Mutating a nanobody against a Massilia lipocalin-like protein

The target is a lipocalin-like domain-containing protein from Massilia: MTAPVIATLALAALPAWADAPADYEQAVVGKWRLTAALDGADVTSLDEKEAQRLVGRVFTIRRDAITFGDRKCGPSEFEAESVEPRMFVREQFHADAAKLHLPSPVTVVDLSCTSVFIKNAVTLVIAWKGWFFDAVRVKR

The starting binder is a nanobody (VHH): EVQLVESGGGLVQPGRSLTLSCAASGFISSIDAMGWYRQAPGKQRELVAAIRGDGTNYADSVKGRFTISRDNAKNSIYLQMNSLRPEDTALYYCAANLDDSAFLYWGQGTQVTVSS

Structure prediction before any mutation:
Amino acid sequence: MTAPVIATLALAALPAWADAPADYEQAVVGKWRLTAALDGADVTSLDEKEAQRLVGRVFTIRRDAITFGDRKCGPSEFEAESVEPRMFVREQFHADAAKLHLPSPVTVVDLSCTSVFIKNAVTLVIAWKGWFFDAVRVKR
Amino acid sequence: EVQLVESGGGLVQPGRSLTLSCAASGFISSIDAMGWYRQAPGKQRELVAAIRGDGTNYADSVKGRFTISRDNAKNSIYLQMNSLRPEDTALYYCAANLDDSAFLYWGQGTQVTVSS
């Protein structure tokens, strides 16, 4: 047996993210209505009542910009990664993942000014102003 | 960008006091909330105190001993740490939450060591 077997194994070691198409961009681009305020991080811009008042509003994700109310950020490259949610949420958001009810592992998509978690086929969890929200896609 | 610079750390005996300061500079007009975190060796970084508008929030372990305050004219927050204990020994970080980002901005930290 020869060195080509080792080189073949190295090629097979490419991460799944490197082969992923723009499906994650397609999965998160759209308008998303907030349906629940789940929990706040350690340091937040919103208290619970303020977070609850955002429920029902629409978070818009486009290729060129992310918008919510009068706030705008982006653009984003929609980088995605599969992570263990307890560690990721603690380390990146300084928050407890227990009330987010994310699958383990969970796909997280980087939107530049925030991240979103693909919770299931119809729901994202969106981080905003130190809070986490369930969101469902608005048809259109 | 926003820069956060902590100062005031040091070595103190148990029962004594320290005041930490954190000065913010750069694009500071969008700072919504600020706070203090700490990290002891081998432990996760944990919230100590946060301030947002008129409201404050404290970790249970420091309530009644630590006080966070803000001076908007100096774009600074302070942590008055009274009745210090050896378990308060940690690297103390200033953090800020901006109104256009879900991520915290961090200072480089200032060391507090409580030892007899």

The site includes the target's Asp42–Asp47 loop with nearby Glu50, Arg71 on a strand, Phe93 and His94 at a helix end, and the stretches Ser112–Ser115 and Ala127–Gly130. Numbering is sequential along each chain, with no antibody scheme applied. All structures here are computer models, and the outcomes are predicted from them rather than measured. Each round makes one mutation in the parent, meaning the best binder so far.

1. D99E lengthens a CDR3 aspartate that lies against the target's Arg71 and forms a salt bridge with it. The variant ranks lower, so the parent stays. Its placement on the target is uncertain, but since the charge is unchanged, the extra length may be the problem.

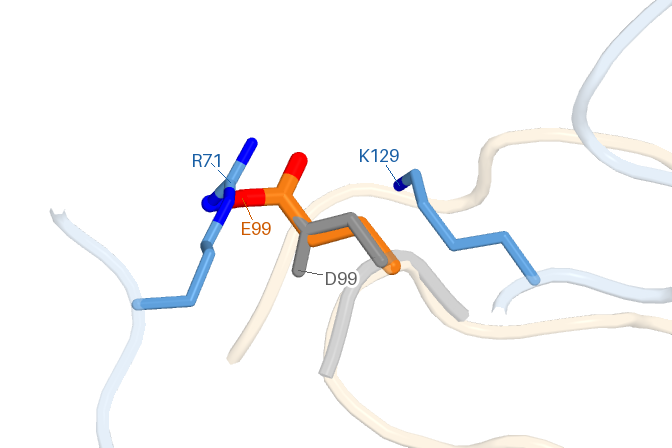
D99E near target Arg71 and Lys129, with the old side chain gray, the new one orange and target residues blue. These views use one predicted model apiece and draw its polar contacts as dashes; the description keeps to bonds found in a majority of the models.

2. D100F replaces a CDR3 aspartate that only grazes target Cys73 and Cys113. Predicted binding is tighter, and this becomes the parent. Phe100 rests against target Arg71, where a flat ring probably offers the long arginine side chain more surface than aspartate can.

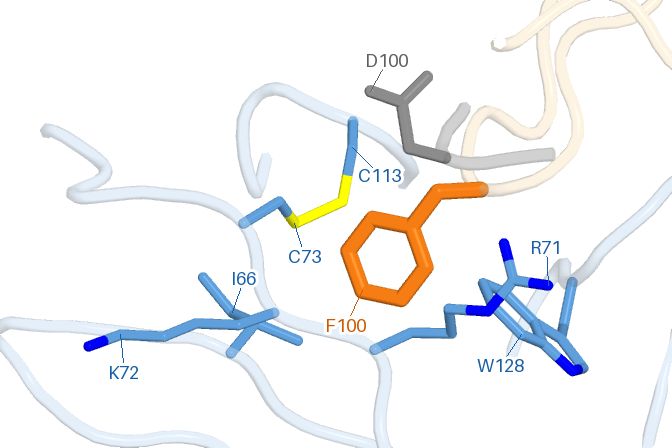
D100F with target Arg71, Cys73, Cys113 and Trp128.

3. A102P alters a CDR3 alanine that contacts target Phe93, Thr114 and Ala127 and shares a backbone-to-backbone hydrogen bond with Cys113. It ranks far lower and is dropped. No reliable bound model emerges. Proline lacks an amide hydrogen and restricts the backbone, either of which could upset that pairing.

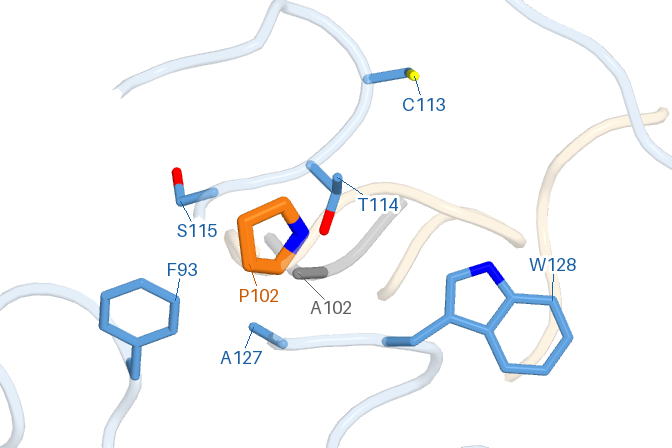
A102P among target Phe93, Cys113, Thr114 and Ala127.

4. L104R puts a charge on the CDR3 position that sits against target Val43 and His94. The variant is predicted to bind much more weakly, so leucine stays. Arginine's contacts cannot be assigned with confidence, though burying a charge beside valine is plausibly costly.

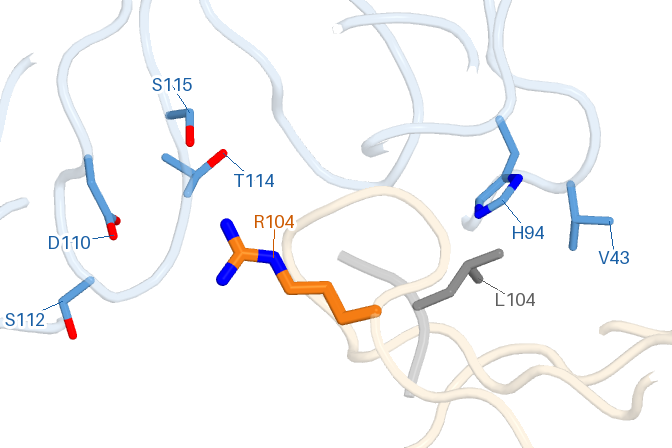
L104R beside target Val43 and His94.

5. F103L removes a CDR3 ring that lies on target Phe93, Cys113 and Thr114. This ranks lower than the parent and is discarded. The modelled complex is too uncertain to interpret, but leucine may cover this patch less fully than an aromatic ring.

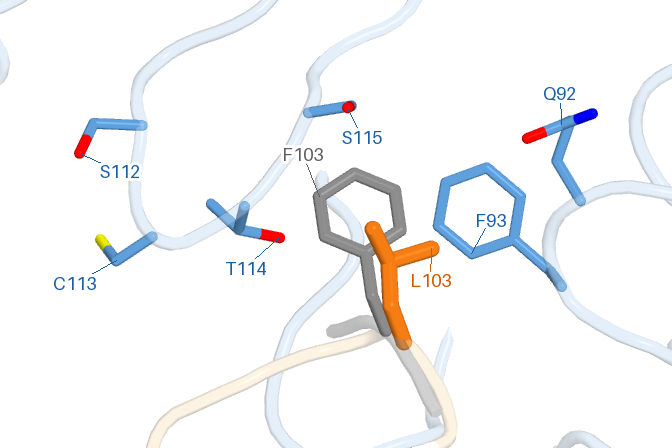
F103L near target Phe93, Cys113 and Thr114.

6. R52S shortens a CDR2 arginine that touches target Ser45, hydrogen-bonds to its backbone and pairs with Glu50. Predicted binding is far weaker, and Arg52 is retained. The variant has no dependable docking position; serine presumably lacks the reach and charge to engage this acidic stretch.

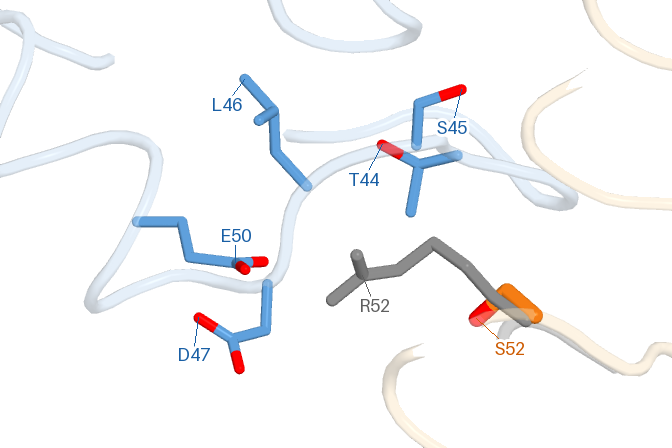
R52S overlaid on the parent's pose, with target Ser45, Asp47 and Glu50.

7. N97L swaps a CDR3 asparagine, hydrogen-bonded to target Ser45, for a similarly sized hydrophobic residue. It ranks far higher and takes over as parent. Leu97 nestles against target Val43, Thr44 and Ser45. Elsewhere, binder Asp99 gains packing against Arg71, while Arg52 loses its bond to the Ser45 backbone. The added nonpolar contact likely outweighs the lost hydrogen bonds.

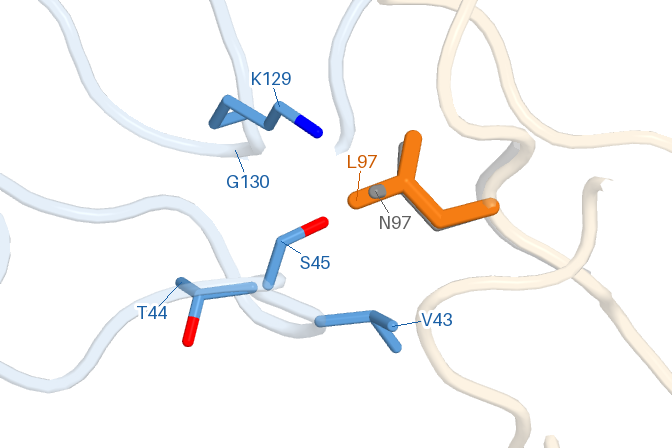
N97L alongside target Val43, Thr44 and Ser45.

8. S101R enlarges a CDR3 serine that hydrogen-bonds to the backbone of target Cys113. The result ranks far lower and is set aside. Arg101 bonds to Cys113 through its own backbone instead, and binder Ala102 loses contact with target Ala127. Gains at binder Arg52, Asp99 and Phe100 do not compensate, suggesting that serine helps seat this loop closely.

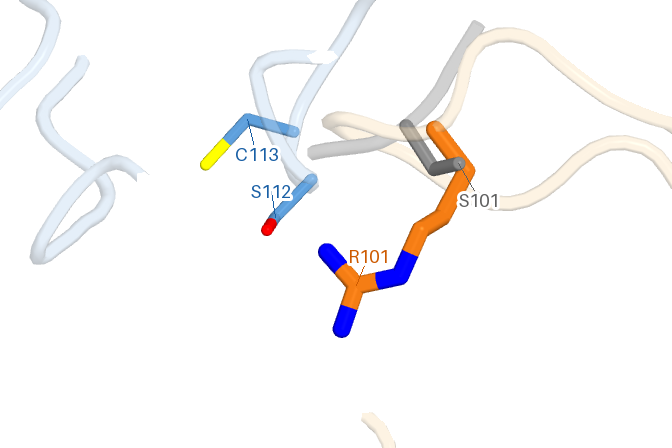
S101R next to target Ser112 and Cys113.

9. D32S changes a CDR1 aspartate that touches and hydrogen-bonds to target Ser45 and forms a salt bridge with Lys129. The variant is expected to bind more weakly, leaving the parent in place. Serine only brushes Ser45, so losing both polar interactions is the likely cost.

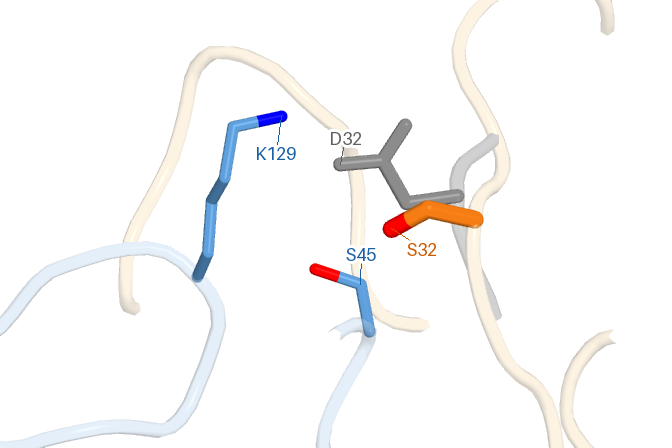
D32S with target Ser45 and Lys129.

10. A50F adds a ring to a CDR2 alanine that scarcely reaches target Asp42 and Val43. The ranking is essentially unchanged, and alanine is kept. Phe50 does contact Val43, while binder Arg52 trades its Glu50 salt bridge for a hydrogen bond to target Thr44. These changes may simply cancel.

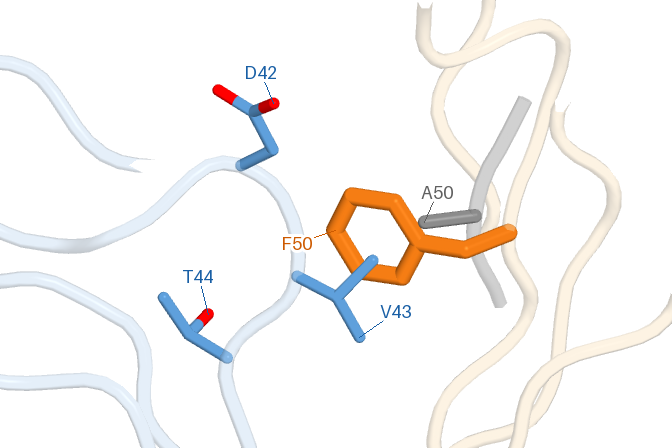
A50F near target Asp42, Val43 and Thr44.

11. A102I puts a branched side chain where the parent's alanine contacts target Thr114 and Ala127 and pairs with the Cys113 backbone. Ranking far lower, it is not carried forward. Isoleucine reaches target Phe93, Ala127, Gly130 and Phe132, and binder Phe100 gains contacts too. However, the backbone bond disappears and binder Tyr37 leaves target His94, so the bulk probably displaces the loop.

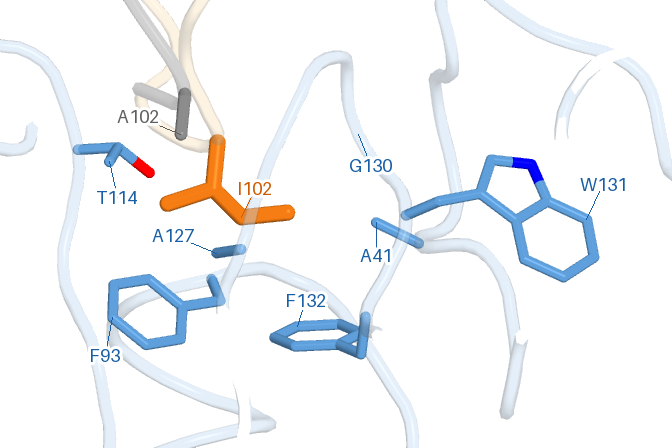
A102I among target Phe93, Thr114, Ala127, Gly130 and Phe132.

12. D54N neutralizes a CDR2 aspartate that has no consistent contact with the target. This variant is predicted to bind more tightly and becomes the parent. Asn54 hydrogen-bonds to target Asp47, and binder Arg52 switches from Glu50 to Thr44. The likely benefit is that a hydrogen-bond donor replaces a negative charge near an acidic patch.

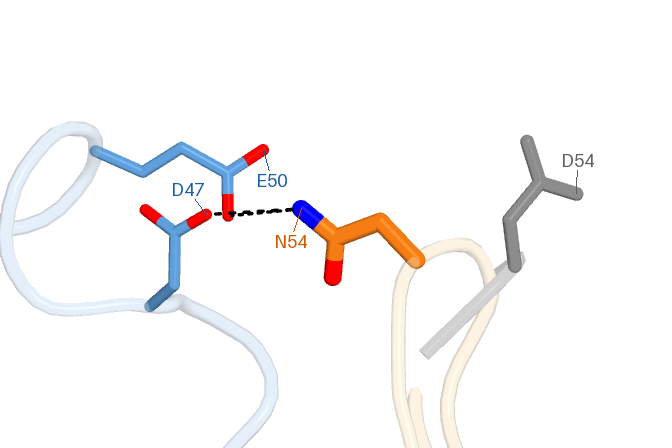
D54N beside target Asp47 and Glu50.

13. A102W installs tryptophan in place of the alanine, which now touches target Thr114, Ala127 and Trp128 while holding its Cys113 backbone bond. Computed binding is much weaker, so the parent stands. Trp102 lies against target Phe93 and Thr114 without that bond. Binder Arg52 gains salt bridges, but Tyr37 loses target His94 and Asn54 loses Asp47. Crowding again seems to shift the interface.

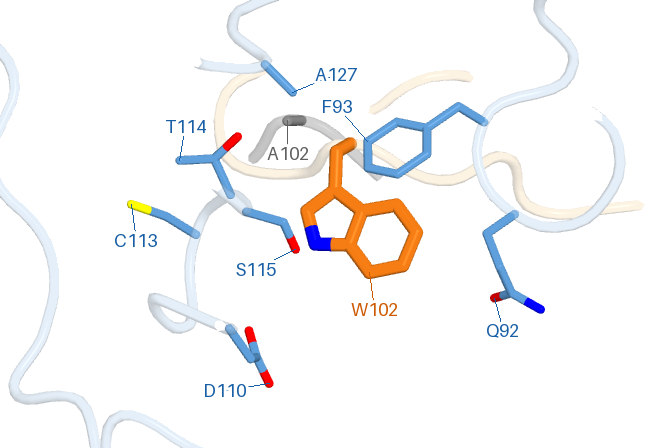
A102W with target Phe93, Cys113, Thr114 and Ala127.

14. D32F exchanges the CDR1 aspartate that engages target Ser45 and Lys129 for an aromatic residue. It ranks far lower and is dropped. Phe32 still touches Ser45 but makes neither polar interaction, and binder Asn54 loses its bond to target Asp47. As with serine, the missing carboxylate probably matters, and bulk may add to the penalty.

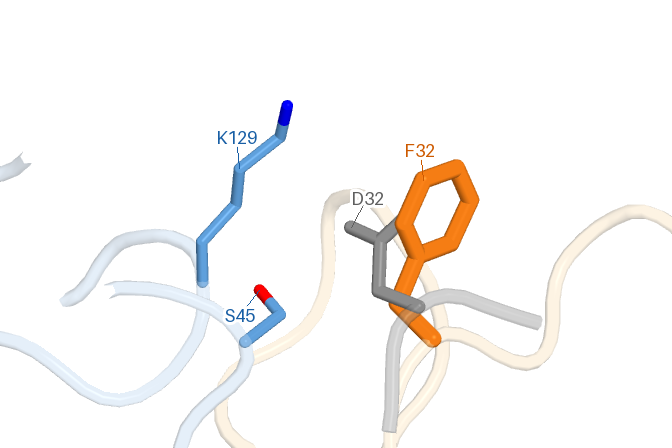
D32F near target Ser45 and Lys129.

15. D99W replaces the CDR3 aspartate that contacts target Arg71 and pairs with its charge. Predicted binding weakens sharply, and aspartate stays. Tryptophan still rests on Arg71 but cannot form the salt bridge. Taken with D99E, this suggests that both charge and length count here.

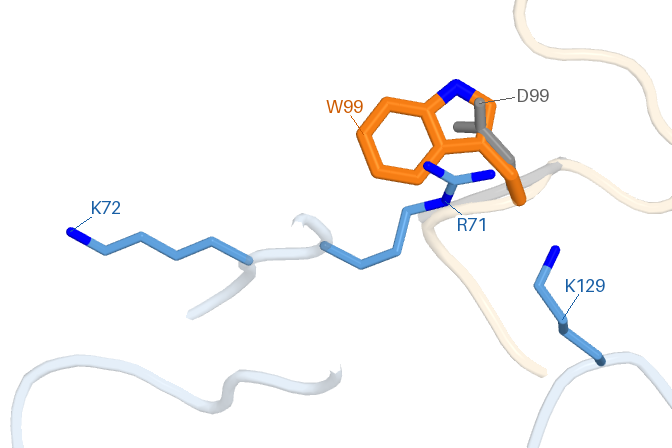
D99W beside target Arg71, Lys72 and Lys129.

The best design carries D54N, N97L and D100F, ranks far higher than the start and has a confidently modelled interface: EVQLVESGGGLVQPGRSLTLSCAASGFISSIDAMGWYRQAPGKQRELVAAIRGNGTNYADSVKGRFTISRDNAKNSIYLQMNSLRPEDTALYYCAALLDFSAFLYWGQGTQVTVSS

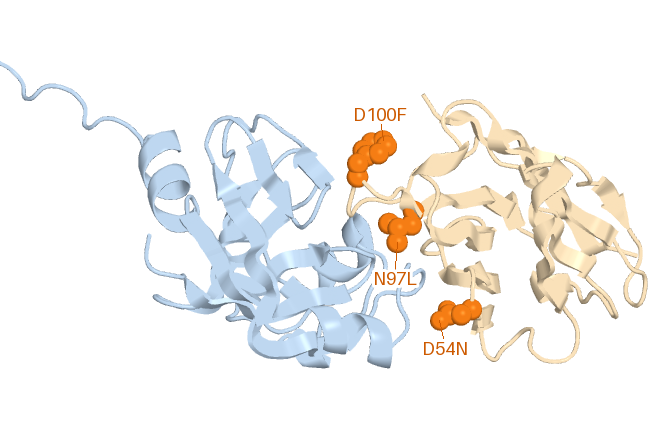
The final complex, with the target pale blue, the binder pale orange and the mutated side chains as orange spheres.

The predictions favor a closely fitted CDR3. That means Leu97 and Leu104 around target Val43, Phe103 against target Phe93, a short acid at 99 for target Arg71, and small residues, Ser101 and Ala102, bonded to the backbone of target Cys113. Phenylalanine is preferred to aspartate at 100, although the final contacts do not explain why.

Outside CDR3, they favor polar partners: Asp32 for target Ser45 and Lys129, the long Arg52 along target Thr44–Asp47, and neutral Asn54 for target Asp47. Framework Tyr37, Leu47 and Trp106 cover the target's Asp42, Val43 and His94 patch, but their contributions are untested.

The changes to avoid, by these predictions, are proline or bulk at 102, arginine at 101 or 104, shrinking Arg52 or Phe103, and replacing Asp32 or Asp99. Extra contact does not appear to pay when it costs the backbone pairing with target Cys113.